# Designing a minibinder for a glutaredoxin domain-containing protein

Our target is a glutaredoxin domain-containing protein from Pseudomonas alcaligenes.

Target sequence: MKKILLLAALLALGHKGWTYYQAQNVQPRYAHDYLAVYGRDSCGYTQGTLQALRQAGVRFEYLNIDDPAVADGLHARMTAQGIDTRHYLLPVVDLSDEISVRPNNAELVRAARAQSL

Starting binder: EDIIEEIYEYLPEDVYASEDDDRVVFRLSKNYYLVIRKEGDIFSIILYSNEDNKELYKFEIKSDEEKDRVKKKYLEKVKEIYEEVKELESQ

Everything we say about binding comes from computed structures and outcomes, with nothing measured.

## Mutant 1: Y33F

We begin with Y33F, and computed binding stays about level. On the binder's third strand, Y33 rests against target D66 and hydrogen-bonds to its backbone. Phenylalanine keeps the packing without the bond, so the hydroxyl appears dispensable. The starting design remains the parent.

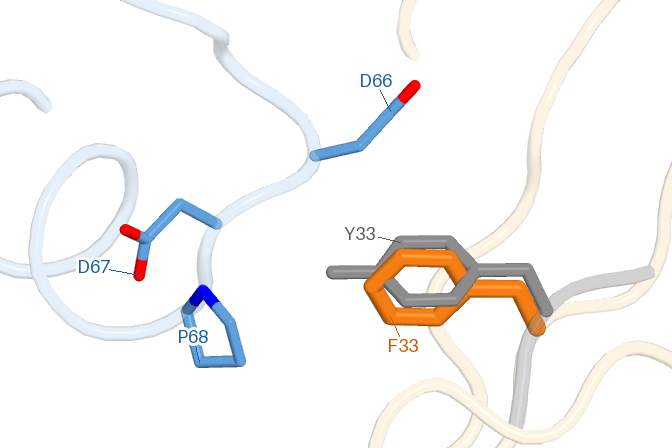
Y33F beside target D66, D67 and P68, with the old side chain gray, the new one orange and target residues blue. Dashes in these pictures mark polar contacts in a single prediction; only those that persist from model to model count as bonds in the text.

## Mutant 2: D21Q

With D21Q, computed binding goes down, and we keep the parent. The binder's loop residue D21 lies against target G44 and Y45, hydrogen-bonding to their backbone. With glutamine, the model cannot place the binder reliably. Those target residues begin a helix, where a negative charge is often welcome, so neutralizing it may be the cost.

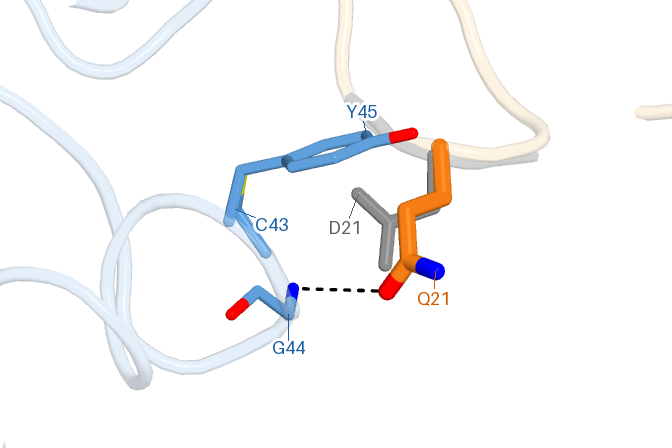
D21Q with target C43, G44 and Y45.

## Mutant 3: V15F

V15F makes the design less likely to bind, by the model. V15, in a binder loop, only grazes target R86, yet the mutant has no dependable docking position. A bulky ring might disturb the loop, though the contacts cannot tell us. We leave it behind.

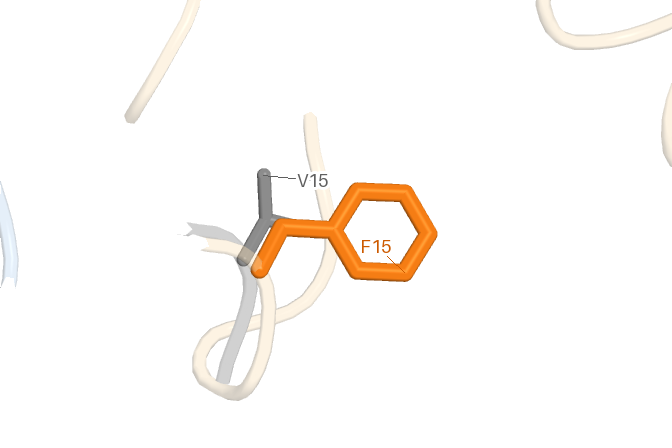
V15F, with no target residue near enough to draw.

## Mutant 4: N50Y

Next is N50Y, and computed binding goes up. Asparagine in this binder loop scarcely reaches target D66 and P68, whereas tyrosine settles against D66, D67 and P68. Its broad ring probably covers surface that the smaller residue leaves open. This becomes the parent.

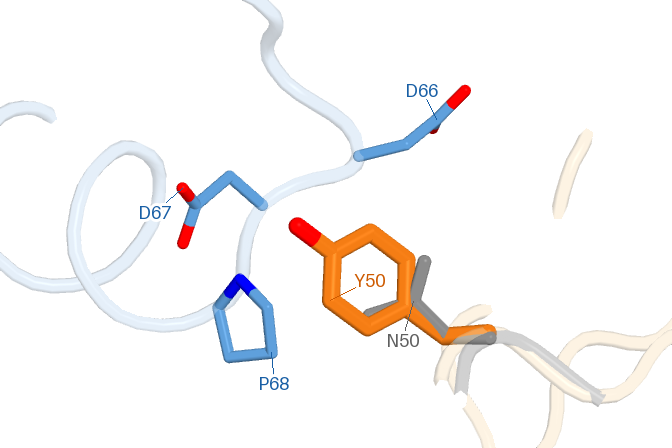
N50Y with target D66, D67 and P68.

## Mutant 5: E19M

E19M lowers computed binding. On the binder's first strand, E19 pairs its backbone with target Y88 and L90, lies against H87 and L89, and hydrogen-bonds to H87. Methionine preserves the pairing and the L89 contact but lets go of H87. It may offer too little in exchange, though that does not show that H87 must be bonded from here. E19 stays.

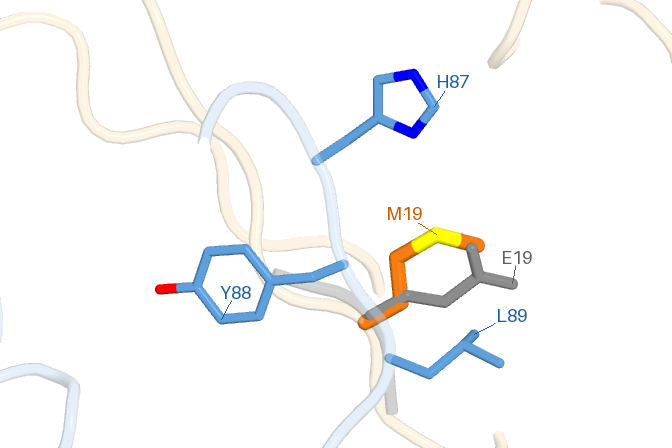
E19M with target H87, Y88 and L89.

## Mutant 6: Y50K

When we try Y50K, computed binding falls. You might expect lysine to suit the target's acidic D66 and D67, but it only brushes them. The tyrosine's packing there and on P68 disappears, as does binder Y33's on D66. Coverage seems to matter more than opposite charge, and we keep Y50.

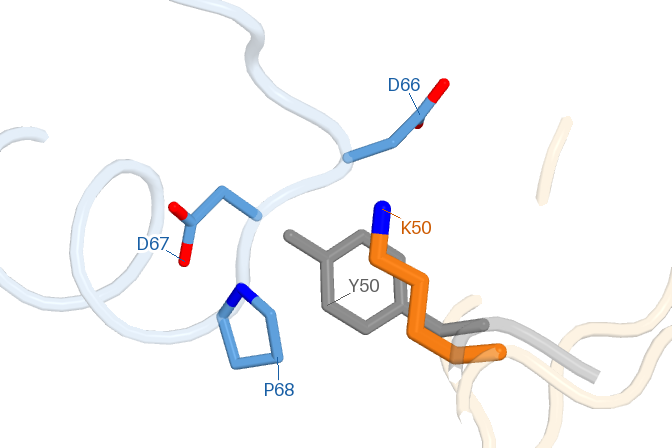
Y50K with target D66, D67 and P68.

## Mutant 7: A17V

By the model, A17V is less likely to bind. Position 17, in the binder's first strand, pairs with the backbone of target R86 and Y88 either way. Valine adds packing on target H87, but binder E19 loses its own, and binder Y8's hydrogen bond shifts away from R86's backbone. The larger side chain may crowd its neighbors, so alanine stays.

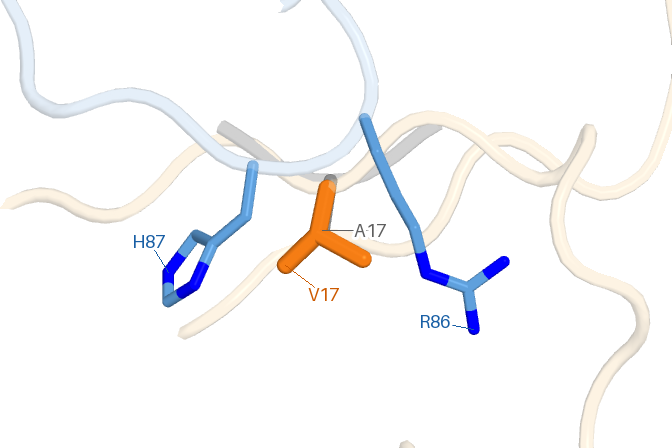
A17V with target R86 and H87.

## Mutant 8: E13D

E13D leaves computed binding essentially unchanged. In this binder loop, both acids make only glancing contact with target R86, so shortening the side chain presumably costs little. The parent stands.

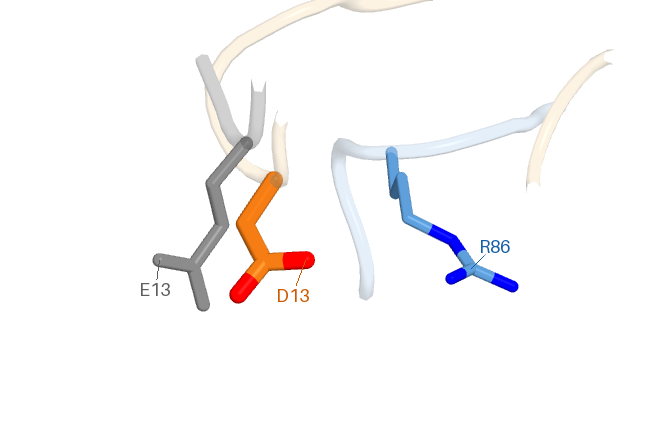
E13D with target R86.

## Mutant 9: E19D, R27Q and Y33F

Together, E19D, R27Q and Y33F make little difference to computed binding. Binder D19 retains the glutamate's contacts and adds a backbone hydrogen bond to target R102. On the binder's second strand, Q27 gives up arginine's salt bridge with target D72 and its packing on P68, merely skimming I65, D66 and P68. F33 again lacks the bond to D66. Gains and losses could be canceling, and none of these mutations is carried forward.

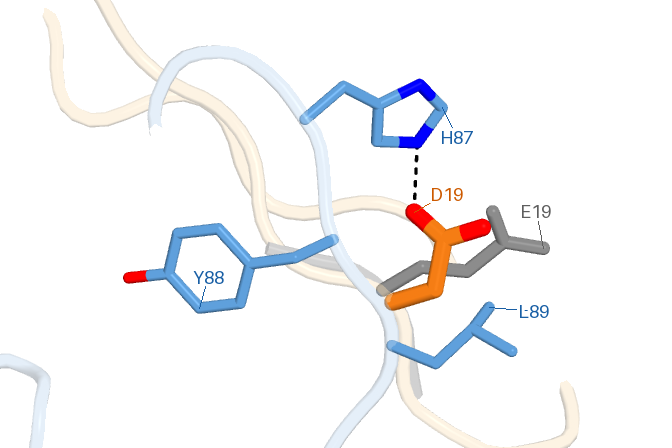
E19D with target H87, Y88 and L89.

## Mutant 10: A17I

Computed binding drops with A17I. Like valine, isoleucine keeps the strand pairing and presses on target H87. Binder Y8 again loses its bond to R86's backbone, although the backbones of Y8 and binder L11 now bond to R86. Both branched replacements suggest that space is tight here. We retain alanine.

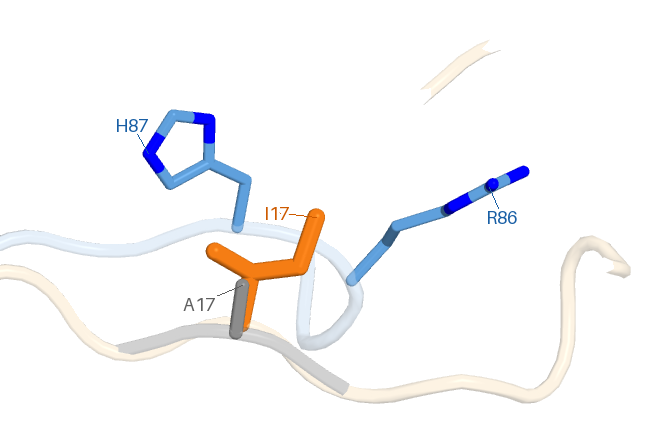
A17I with target R86 and H87.

## Mutant 11: S18T

S18T is more likely to bind, by the model. On the binder's first strand, serine and threonine both hydrogen-bond to target R40 and nestle against Y88 and L90. Elsewhere, binder E19 loses packing on H87, and binder R27 its salt bridge with D72. The contacts do not explain the gain, but threonine's preference for strands may help. We carry it forward.

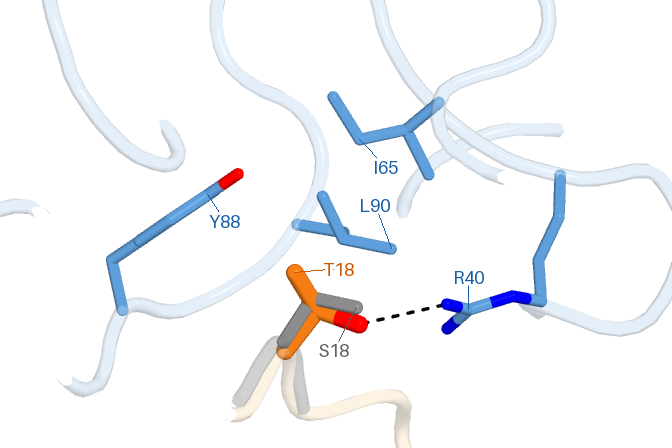
S18T with target R40, I65, Y88 and L90.

## Mutant 12: Y8L

With Y8L, computed binding rises. In the parent, this tyrosine in the binder's first helix leans on target R86. Leucine contacts both R86 and H87, and its backbone hydrogen-bonds to R86. Binder I4 now packs against H87, binder E5 bonds to H87, and the backbone of binder P12 bonds to R86. The smaller side chain may let the helix sit closer. This is our new parent.

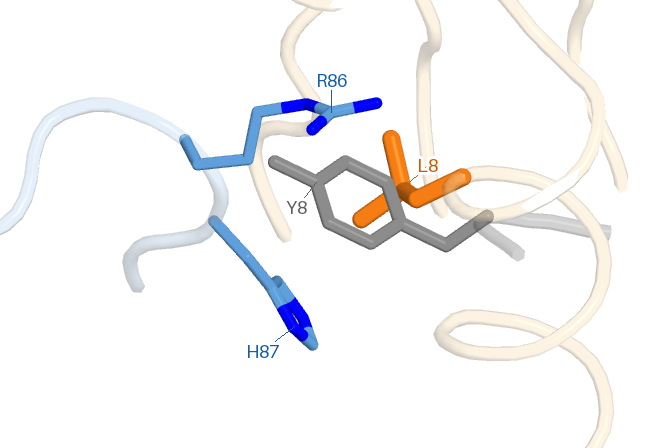
Y8L with target R86 and H87.

## Mutant 13: F43I

F43I raises computed binding and joins the parent. Neither residue, on the binder's fourth strand, makes lasting contact with the target. The effect may come through the binder's own fold, but the interface offers no explanation.

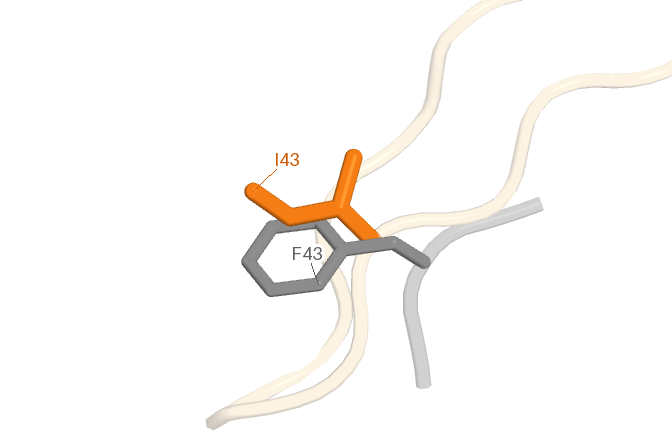
F43I, with no target residue close enough to show.

## Mutant 14: E5D, E19V and D20E

We combine E5D, E19V and D20E, and computed binding goes up. In the binder's first helix, D5 preserves the hydrogen bond to target H87. V19 keeps its backbone bonds to Y88, L90 and R102 and its packing on L89, trading the H87 contacts for packing on Y88. Evidently position 19 can do without a bond to H87.

In the following loop, E20 maintains the salt bridge with target R40, the hydrogen bond to S42 and the packing on R40 and C43, and now packs against S42 too. Binder L8 loses touch with H87. We keep all three mutations, without being able to credit any one.

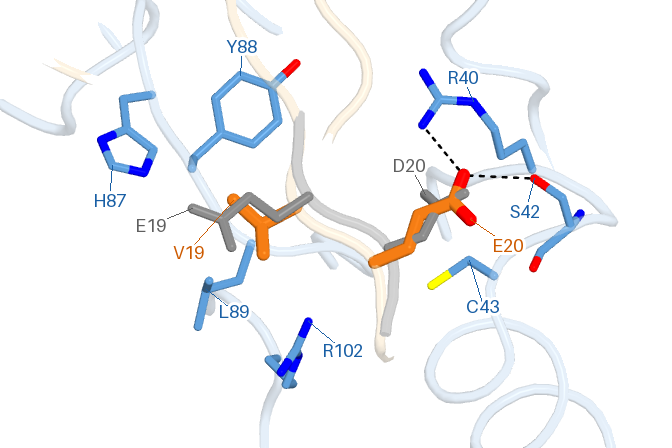
E19V and D20E with target R40, S42, C43, H87, Y88, L89 and R102.

## Mutant 15: D21E

For D21E, computed binding holds about steady. Glutamate still rests on target Y45 but loses aspartate's packing and hydrogen bond at G44. Set beside D21Q, this suggests that the negative charge matters more than that particular bond. The parent keeps D21.

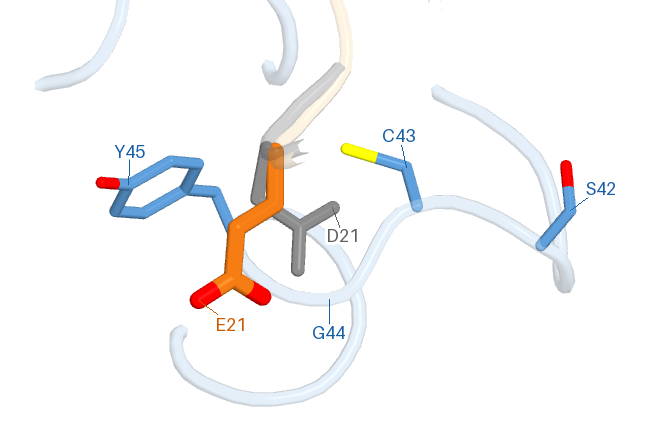
D21E with target S42, C43, G44 and Y45.

## Mutant 16: Y74I

The model rates Y74I as more likely to bind. Position 74 is in the binder's second helix, with no persistent target contact before or after, so the contacts leave this result unexplained. We adopt the mutation.

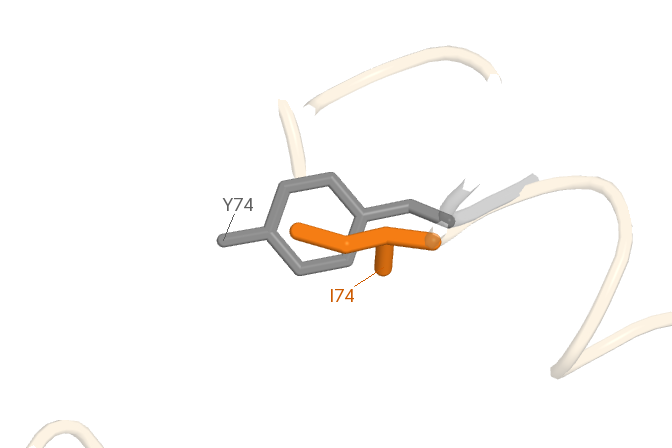
Y74I, with no target residue within drawing range.

## Mutant 17: R27L

R27L sends computed binding down. In this parent, binder R27 hydrogen-bonds to the backbone of target D66. Leucine cannot, and sits loosely near R40 and D66, while binder Y16 gains packing on target Y88. Since glutamine was tolerated in a combination, the site may simply prefer a polar side chain. Arginine stays.

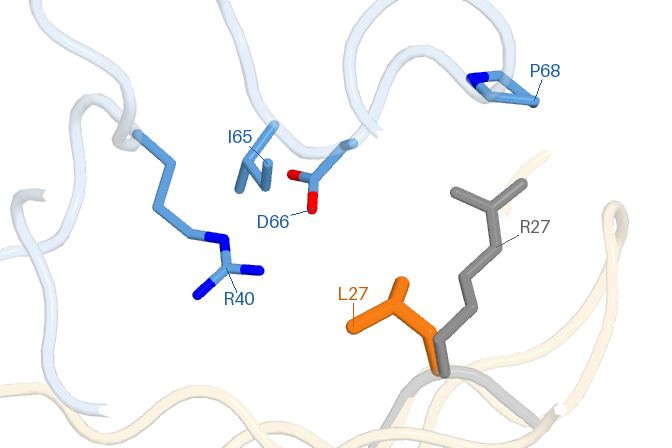
R27L with target R40, I65, D66 and P68.

## Mutant 18: V15D, Y16M and E20Y

With V15D, Y16M and E20Y, computed binding falls sharply. In the parent, binder V15's backbone bonds to target R86, Y16 on the first strand lies against H75 and R86, and E20 engages R40, S42 and C43. The mutant yields no trustworthy binding arrangement. Losing the salt bridge to R40 is a plausible cause, but we cannot separate the mutations, and we keep none.

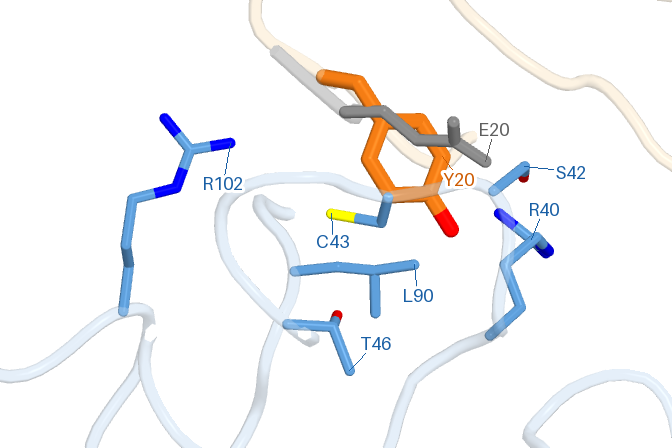
E20Y, laid onto the parent's pose, with target R40, S42, C43, T46, L90 and R102.

## Mutant 19: L8K

L8K makes the design far less likely to bind, by the model. Like leucine, lysine packs against target R86, and it bonds to that residue's backbone, but it also brings a positive charge close to the arginine. The backbones of binder P12 and V15 lose their bonds to R86, and binder D5 loses its bond to H87. Repulsion probably unsettles this region. We keep leucine.

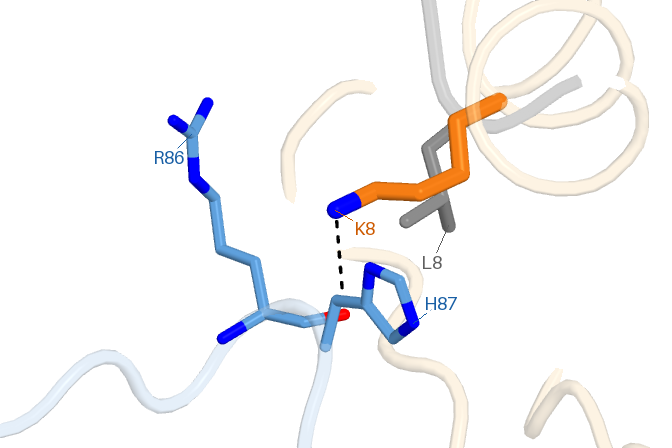
L8K with target R86 and H87.

## What this target wants

The best design is mutant 16, which carries E5D, Y8L, S18T, E19V, D20E, F43I, N50Y and Y74I. Its computed binding is far above the starting design's, and its interface is predicted with confidence.

Final binder: EDIIDEILEYLPEDVYATVEDDRVVFRLSKNYYLVIRKEGDIISIILYSYEDNKELYKFEIKSDEEKDRVKKKILEKVKEIYEEVKELESQ

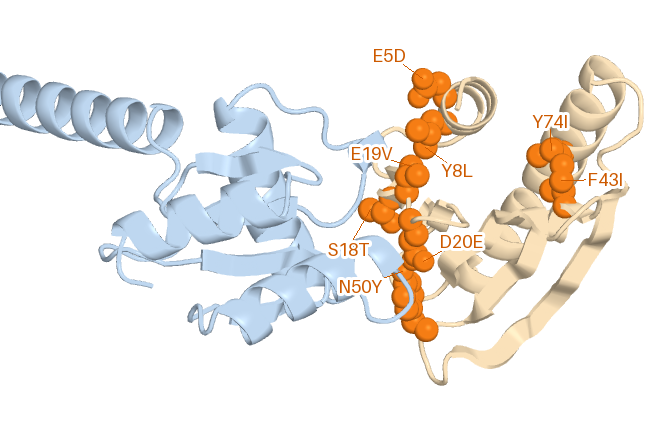
The final complex, with the target pale blue, the binder pale orange and side chains that differ from the start as orange spheres.

The predictions favor a binder strand whose positions 17 and 19 pair with the target's backbone at R86, Y88 and L90. Along it, they favor a small alanine at 17 and threonine at 18, bonding to target R40. Valine at 19 and the aromatic Y16 belong to the best design, though neither is tested alone.

Past that strand, the predictions favor acids: binder E20 facing target R40 and S42, and aspartate or glutamate at 21 by target G44 and Y45. On the other side, leucine at binder position 8 suits target R86, which also bonds to the backbone of the following loop, while binder E1, I4 and D5 meet H87. Around target D66, the preference is for a polar residue such as arginine at 27 and a broad tyrosine at 50. Isoleucines at binder positions 43 and 74 help in the model without steadily touching the target.

The predictions argue against positive charge at binder position 8, phenylalanine at 15, branched bulk at 17, methionine at 19, a neutral amide at 21, leucine at 27 and lysine at 50.